The target is an EF-hand domain-containing protein from Cyanobacteriota: MVTQIMVQPSSWVEAGIQIQKVRGLNLFKFTDELQTHLEMLLDKHKDNTLTEAEAAEFAGITELDRIFTLINARMIAESPVTTRDN

The starting antibody Fv, numbered sequentially along each chain, is: VH: QVQLVQSGAEVKKPGASVKVSCKASGYSLSKYAINWMRQAPGQGLEWMGWISLVLSQTTYADKFQGRVTFTLDTSISTAYMELSRLRSDDTAVYYCARARPILLSFGNGYDIWGQGTLVTVSS VL: DVVMTQSPLSLPVTLGQPASISCRSSQSLSSEDIVSVLHWYLQKPGQSPQLLIYLLFMLASGVPDRFSGSGSGTDFTLKISRVEAEDVGVYYCMQLNEYSATFGQGTKLEIK

Co-folded model of the target and the binder:
């Protein structure tokens, strides 16, 4: 295993993650506030103008995205989903 | 308007290389992943891999590893796919497609596709 | 690699009638090691593919609610409650994980 950087969980984990119920499943999504903030960081990342603190925040948010994407995918894959749409 | 516009059809000889371009408009190329697919005549879709600036990742499908290269030029909003050592069975329509921002890892579909680029490899 | 098998490969349907397309994966979308997701695409005649359904059952933007997706384990289904002329084309299921994506062979839907 090569671990170059330990990514700290973002401070956004409490305020930036919400639960949405979709066809009987509890799925996670980013709040509008977090999404808007991340888009600002992406613009700075493209321009190579992130501060050190912003770069750490960006990495943390990216890790939240990976984690909750995997959790959502597992919940969907392991649950029977009816043909009736929500 | 969001769209991906690909370069025109190409005719190549076996052993040559081809470089297909995929120009993004109406959105920032740096904020989305670009996936590449191909479709041989009368056949289904085949995934070739993807590139993401957001995640600083490039992944090539095993079948194409060593022959394909994906690059991005954000200054002109263009993604490129280069396939080398072409064979007649590389004749196909090649597509680029974007995946949604932020939830790029694998949970998103490809919401915008290029129009396709026919590459014909004649032996 | 995961193999995605669609049936039927050809689906003639009377206008206004329902249609159902099956997709089967060679391994479960959820295993101890790897989690996969499933999407559906439609390629209309002479066009690029377009996203129809993502994450098994979520309708893509602009897709009418007569389309639905369902399934679990290795068996997945796309349903059209009432086929319209604009629905003709080839339907593909696709499995995706962190490492790769695999398409089914396609199901050609046409009005008879």

All structures and binding outcomes here are predictions, with no experimental measurements behind them.

Is binding tighter or looser after F to G at heavy position 106?

Prediction: Looser. The change strips an aromatic ring from CDR-H3 and may make the loop floppier, but neither version docks reliably enough to show a cause. The starting sequence remains the working design.

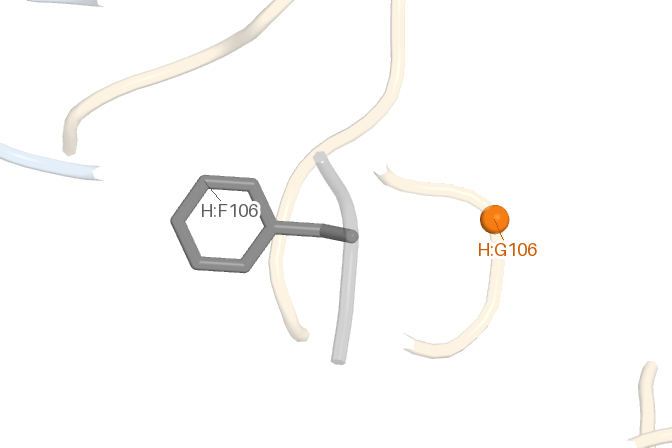
Heavy F to G at 106, with the old binder overlaid on the new pose, appears in gray (old) and orange (new), with no target residue (blue in close-ups) near enough to draw. Each close-up shows one of several predicted models, with close polar atoms joined by dashes; some don't hold up in repeat predictions, and the text doesn't count them.

Do S to R at heavy position 28 and F to R at heavy position 106 hurt binding?

Prediction: Yes, they hurt it, and both are dropped. They add positive charge to CDR-H1 and CDR-H3, but their effects cannot be separated.

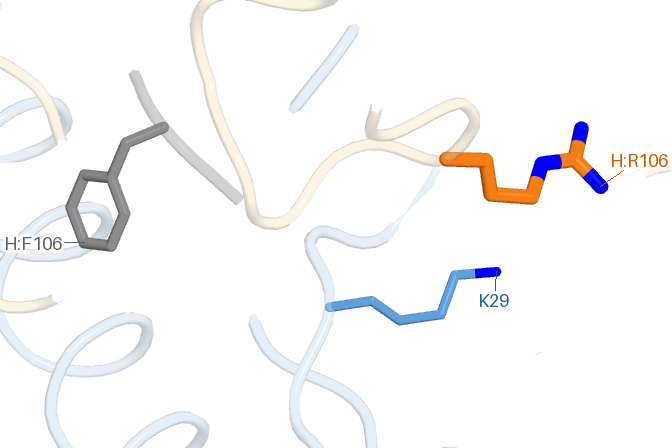
Heavy F to R at 106 is shown near target K29, with the old binder overlaid on the new pose.

Which direction does affinity move with I to N at heavy position 102?

Prediction: It stays about level. A polar amide replaces a hydrophobic side chain in CDR-H3, the binder's placement remains uncertain, and the change is not kept.

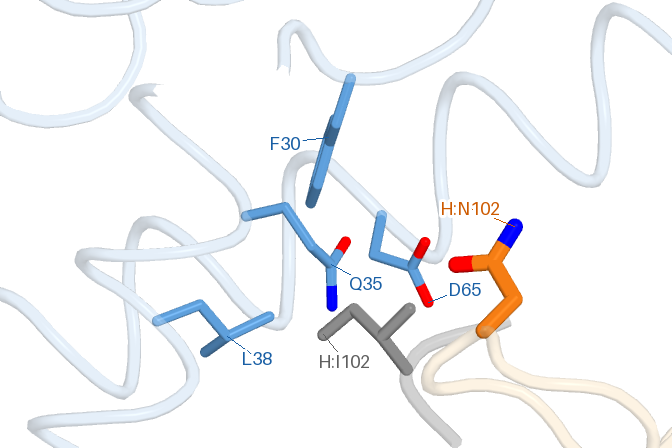
Heavy I to N at 102 is shown with target F30, Q35, L38 and D65.

Is binding tighter or looser after I to M at heavy position 102 and S to D at heavy position 105?

Prediction: Neither, really. A flexible side chain and a negative charge in CDR-H3 leave the docking unresolved, and the working design stands.

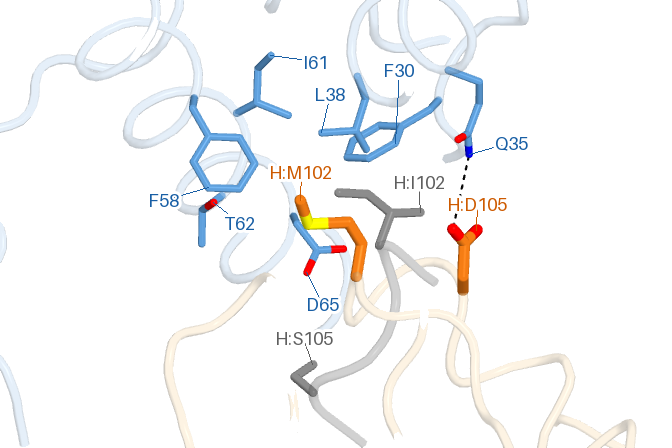
Heavy I to M at 102 and S to D at 105 appear with target residues including L38, T62 and D65.

Does E to D at light position 32 hurt binding?

Prediction: No, binding is essentially unchanged. This CDR-L1 change shortens the side chain while preserving its charge. It is not carried forward.

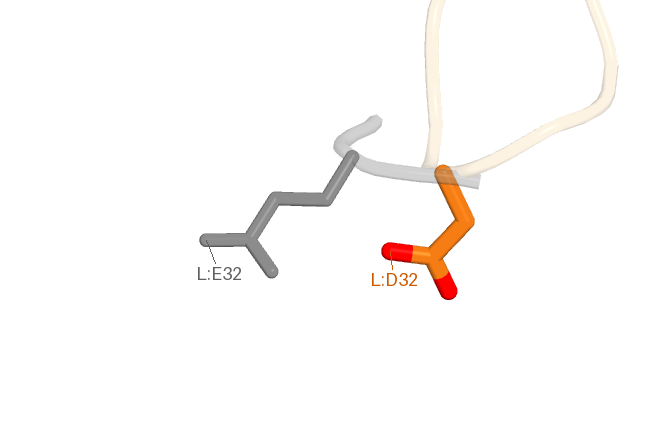
Light E to D at 32 is shown with no target residue in drawing range.

Where does affinity go with V to H at heavy position 54, L to S at heavy position 55 and M to W at light position 58?

Prediction: Downward. CDR-H2 becomes more polar and CDR-L2 bulkier, but no dependable model shows which matters. All three are discarded.

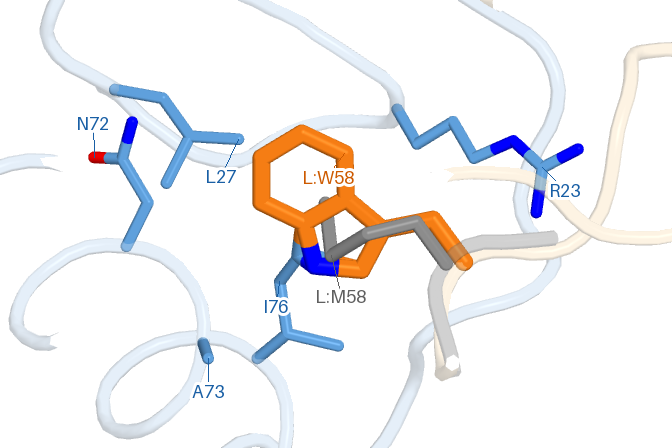
Light M to W at 58 is shown near target R23, L27 and I76, with the old binder overlaid.

Is binding tighter or looser after L to S at heavy position 53, E to D at light position 32 and V to F at light position 35?

Prediction: Looser, so none is kept. Since light D32 is about neutral alone, suspicion falls on the lost CDR-H2 leucine or the added CDR-L1 ring.

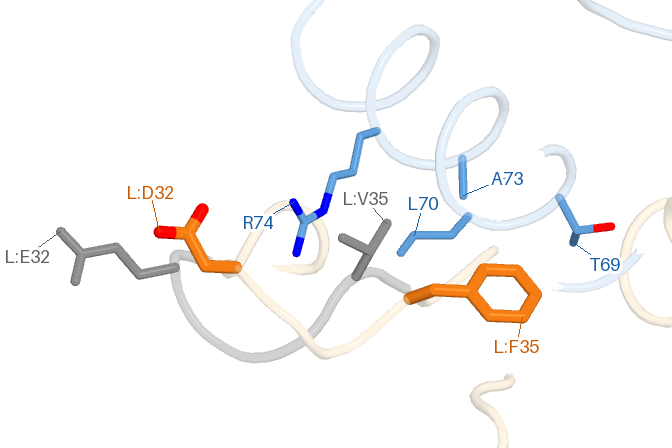
Light V to F at 35 and E to D at 32 appear with target T69, L70, A73 and R74.

Does F to Y at light position 57 hurt binding?

Prediction: Yes, and phenylalanine stays. The only addition is a hydroxyl, so this CDR-L2 site may prefer a nonpolar ring, though the contacts are uncertain.

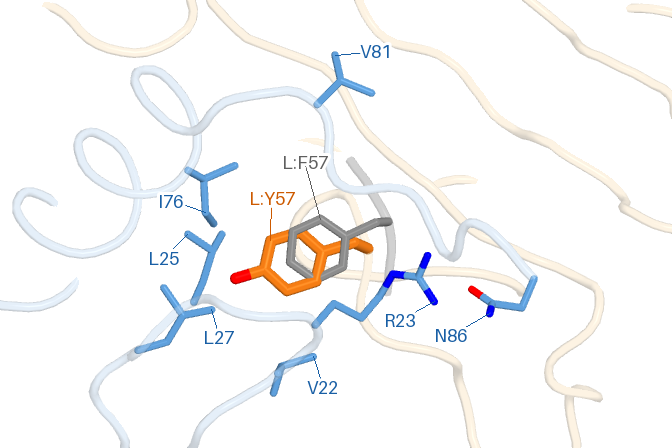
Light F to Y at 57 is shown among target V22, R23, L25, I76 and V81.

Which way does affinity move with V to M at light position 35?

Prediction: Downward, so valine remains. Both variants that enlarge this CDR-L1 residue fare worse, which tentatively suggests limited room.

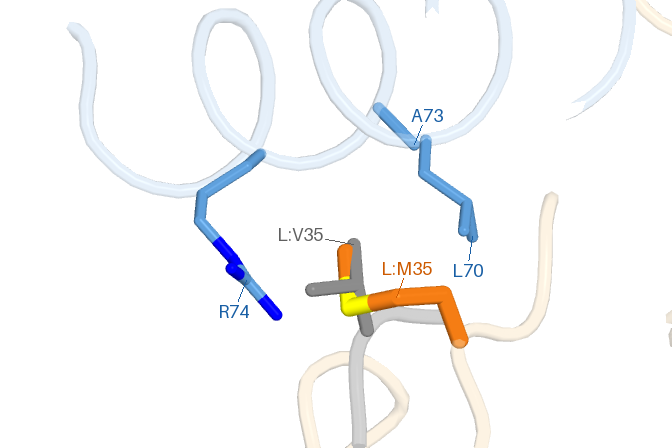
Light V to M at 35 is shown with target L70, A73 and R74.

Is binding tighter or looser after S to D at light position 36?

Prediction: Looser, and the variant is set aside. CDR-L1 gains a negative charge, but there are no trustworthy contacts to explain the result.

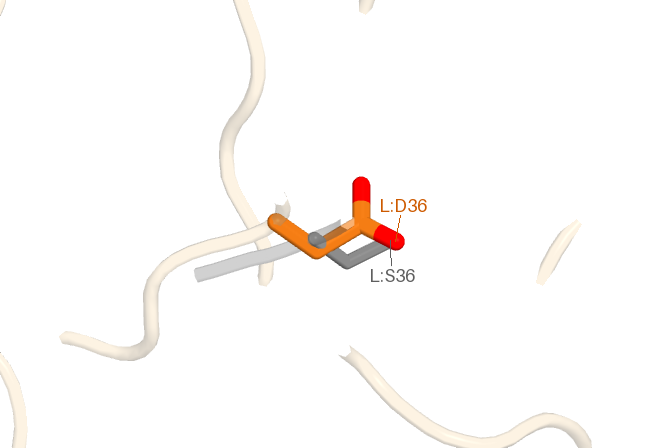
Light S to D at 36 is shown with the old binder overlaid and no target residue in range.

Does L to F at heavy position 53 hurt binding?

Prediction: No, it helps. The previously uncertain complex now has a defined arrangement, with this CDR-H2 ring against target H45 and K46. A flat aromatic face plausibly suits the histidine ring and the lysine's hydrocarbon stem. Heavy F53 enters the working design.

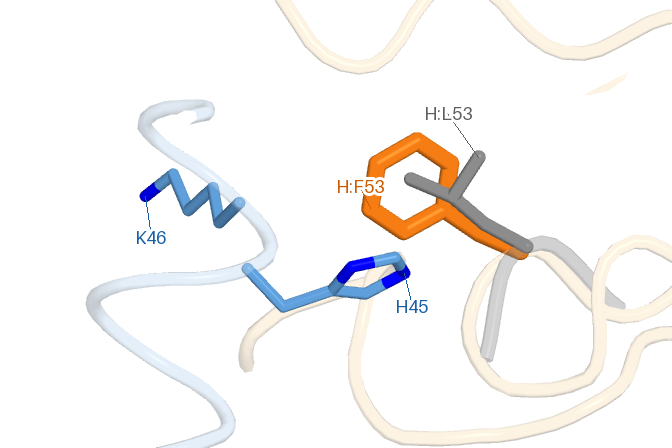
Heavy L to F at 53 is shown beside target H45 and K46.

Which direction does affinity move with V to A at heavy position 54?

Prediction: Upward. Valine rests against target L42, whereas alanine makes a backbone hydrogen bond to target H45. The smaller side chain may let CDR-H2 settle closer to the helix. Elsewhere, light G69 gains a backbone hydrogen bond to target R23. Heavy A54 is kept.

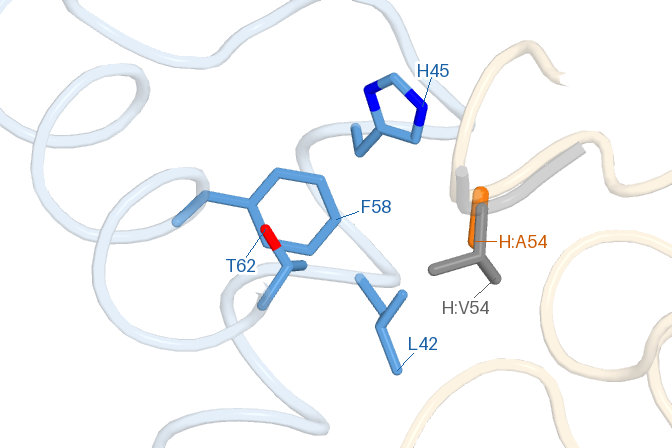
Heavy V to A at 54 is shown with target L42, H45, F58 and T62.

Is binding tighter or looser after L to E at heavy position 104 and Y to D at light position 99?

Prediction: Much looser. In CDR-H3, heavy L104 lies against target R66 and makes a backbone hydrogen bond to target D65, while glutamate only grazes target D65 and T69. Heavy L103 also loses its bond to target D65, and heavy F106 leaves target T69 and L70. Repulsion from target D65 is a plausible cause. Light position 99, in CDR-L3, has no lasting contact in either form but could matter indirectly. Both changes are dropped.

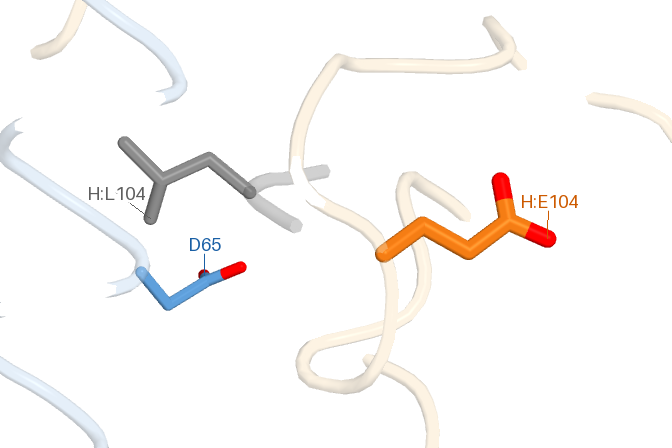
Heavy L to E at 104 is shown near target D65, with the old binder overlaid.

Does F to W at heavy position 53 hurt binding?

Prediction: Yes, severely. Tryptophan still meets target K46 but loses phenylalanine's packing and backbone hydrogen bond with target H45. The bond from light G69 to target R23 also disappears. The double ring is probably too large for this spot, and heavy F53 stays.

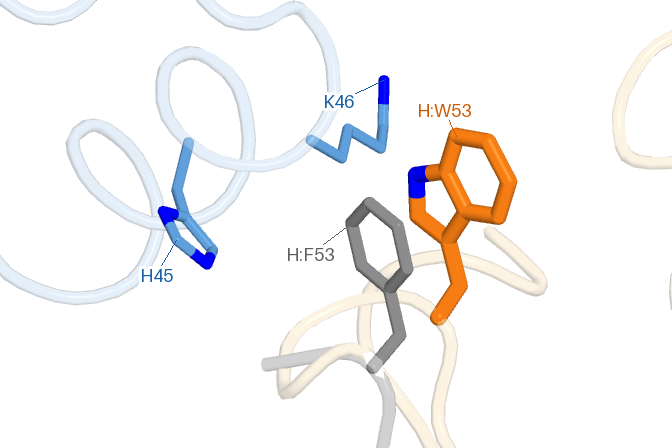
Heavy F to W at 53 is shown beside target H45 and K46.

Where does affinity go with three heavy changes, P to G at position 101, L to Y at position 104 and Y to F at position 110?

Prediction: Upward. Heavy Y104 spreads over target D65 and R66, where leucine packs only against R66. The broader ring may offset the loss, in this model, of backbone hydrogen bonds from heavy positions 103 and 104 to target D65. Light D65 also gains a backbone hydrogen bond to target R84. Heavy positions 101 and 110 make no consistent contact before or after, yet could reshape CDR-H3, so no single change earns the credit. All three are carried forward.

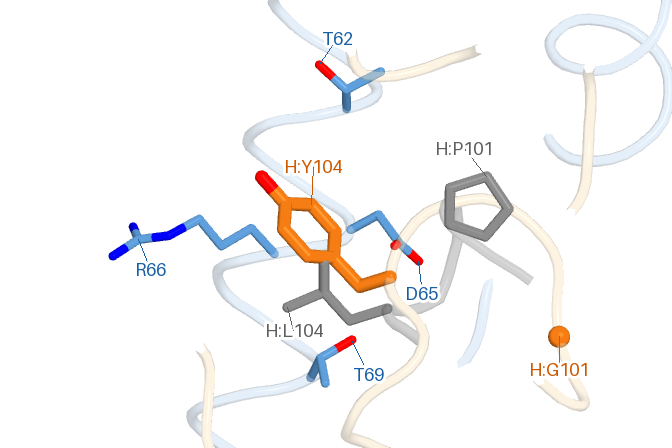
Heavy L to Y at 104 and P to G at 101 appear with target T62, D65, R66 and T69.

Is binding tighter or looser after I to R at heavy position 102 and G to M at heavy position 107?

Prediction: Tighter. Isoleucine's contact with target L38 gives way to an arginine that forms a salt bridge with target E39 and leans on target L42. Methionine covers target T69 and L70, where glycine merely brushes T69. Heavy Y104 also reaches target T69, while heavy L55 leaves target T62 and heavy F106 leaves target T69 and L70. Charge pairing and added nonpolar surface may each contribute, and both CDR-H3 changes join the working design.

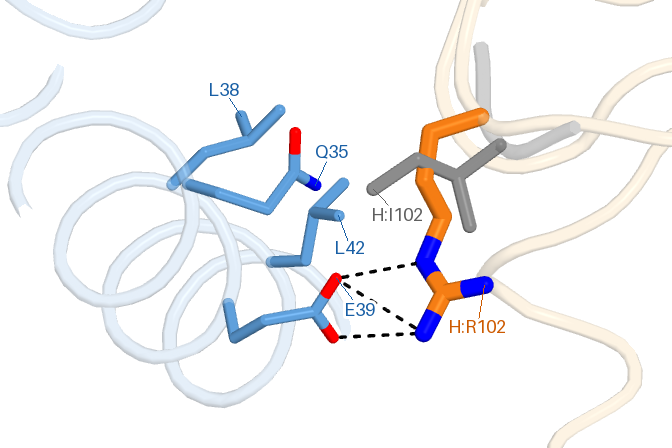
Heavy I to R at 102 is shown with target Q35, L38, E39 and L42.

Do K to Y at heavy position 31, L to Q at light position 56 and F to M at light position 57 hurt binding?

Prediction: Yes, they do. In CDR-H1, tyrosine keeps contact with target L42 but trades lysine's salt bridges to target E39 and D43 for a hydrogen bond to D43. In CDR-L2, glutamine holds target I76 but loses V81, while methionine retains phenylalanine's partners and adds a backbone hydrogen bond to target R23. Among mixed shifts elsewhere, light S30 loses its hydrogen bond to target R74. The missing salt bridges are a likely cost, though not an isolated one. None of the changes is kept.

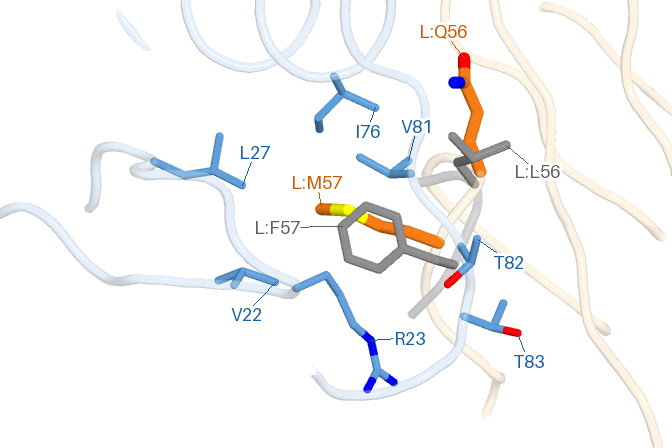
Light F to M at 57 and L to Q at 56 appear among target V22, R23, I76 and V81.

Which way does affinity move with Y to A at heavy position 104, M to I at heavy position 107 and F to Y at light position 57?

Prediction: Downward. Heavy A104 keeps its backbone bond to target D65 and its contact with T69, but no longer covers target T62, D65 and R66. Heavy I107 and light E98 lose target L70, and light Y57 loses target V22 and L25. New contacts from heavy L55, R102 and F106 apparently cannot make up for the thinner packing. Light Y57 is also unfavorable alone in the starting design, but its share here is unknown. The working design is unchanged.

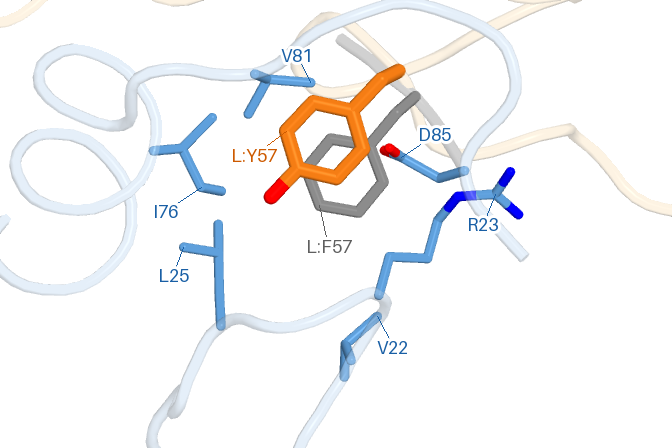
Light F to Y at 57 is shown among target V22, R23, L25, I76 and V81.

The best design carries heavy F53, A54, G101, R102, Y104, M107 and F110, and is predicted to bind far better than the start: VH: QVQLVQSGAEVKKPGASVKVSCKASGYSLSKYAINWMRQAPGQGLEWMGWISFALSQTTYADKFQGRVTFTLDTSISTAYMELSRLRSDDTAVYYCARARGRLYSFMNGFDIWGQGTLVTVSS VL: DVVMTQSPLSLPVTLGQPASISCRSSQSLSSEDIVSVLHWYLQKPGQSPQLLIYLLFMLASGVPDRFSGSGSGTDFTLKISRVEAEDVGVYYCMQLNEYSATFGQGTKLEIK

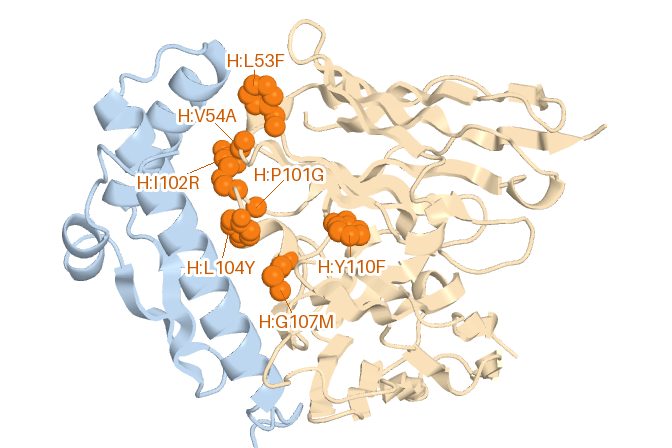
The final complex shows the target in pale blue, the binder in pale orange and side chains that differ from the start as orange spheres.

Along the target helix bearing E39 to K46, the predictions favor positive side chains at heavy positions 31 and 102, facing the acidic patch of target E39 and D43. They also favor phenylalanine at heavy 53, against target H45 and K46, with a small alanine at heavy 54. Along target T62 to L70, they favor substantial uncharged side chains, as in heavy L103, Y104 and M107, with light E98 pairing with target R66.

Further along, the models favor compact light V35 beside target A73 and R74, polar light S30 bonding to target R74 and E78, and nonpolar light L56 and F57 on the patch formed by target V22, L25, I76 and V81. They argue against tryptophan at heavy 53, tyrosine at light 57 and extra bulk at light 35 and, in the starting design, glycine at heavy 106 or aspartate at light 36. On the less certain evidence of combined changes, they also discourage an acidic or very small residue at heavy 104 and loss of the charge at heavy 31.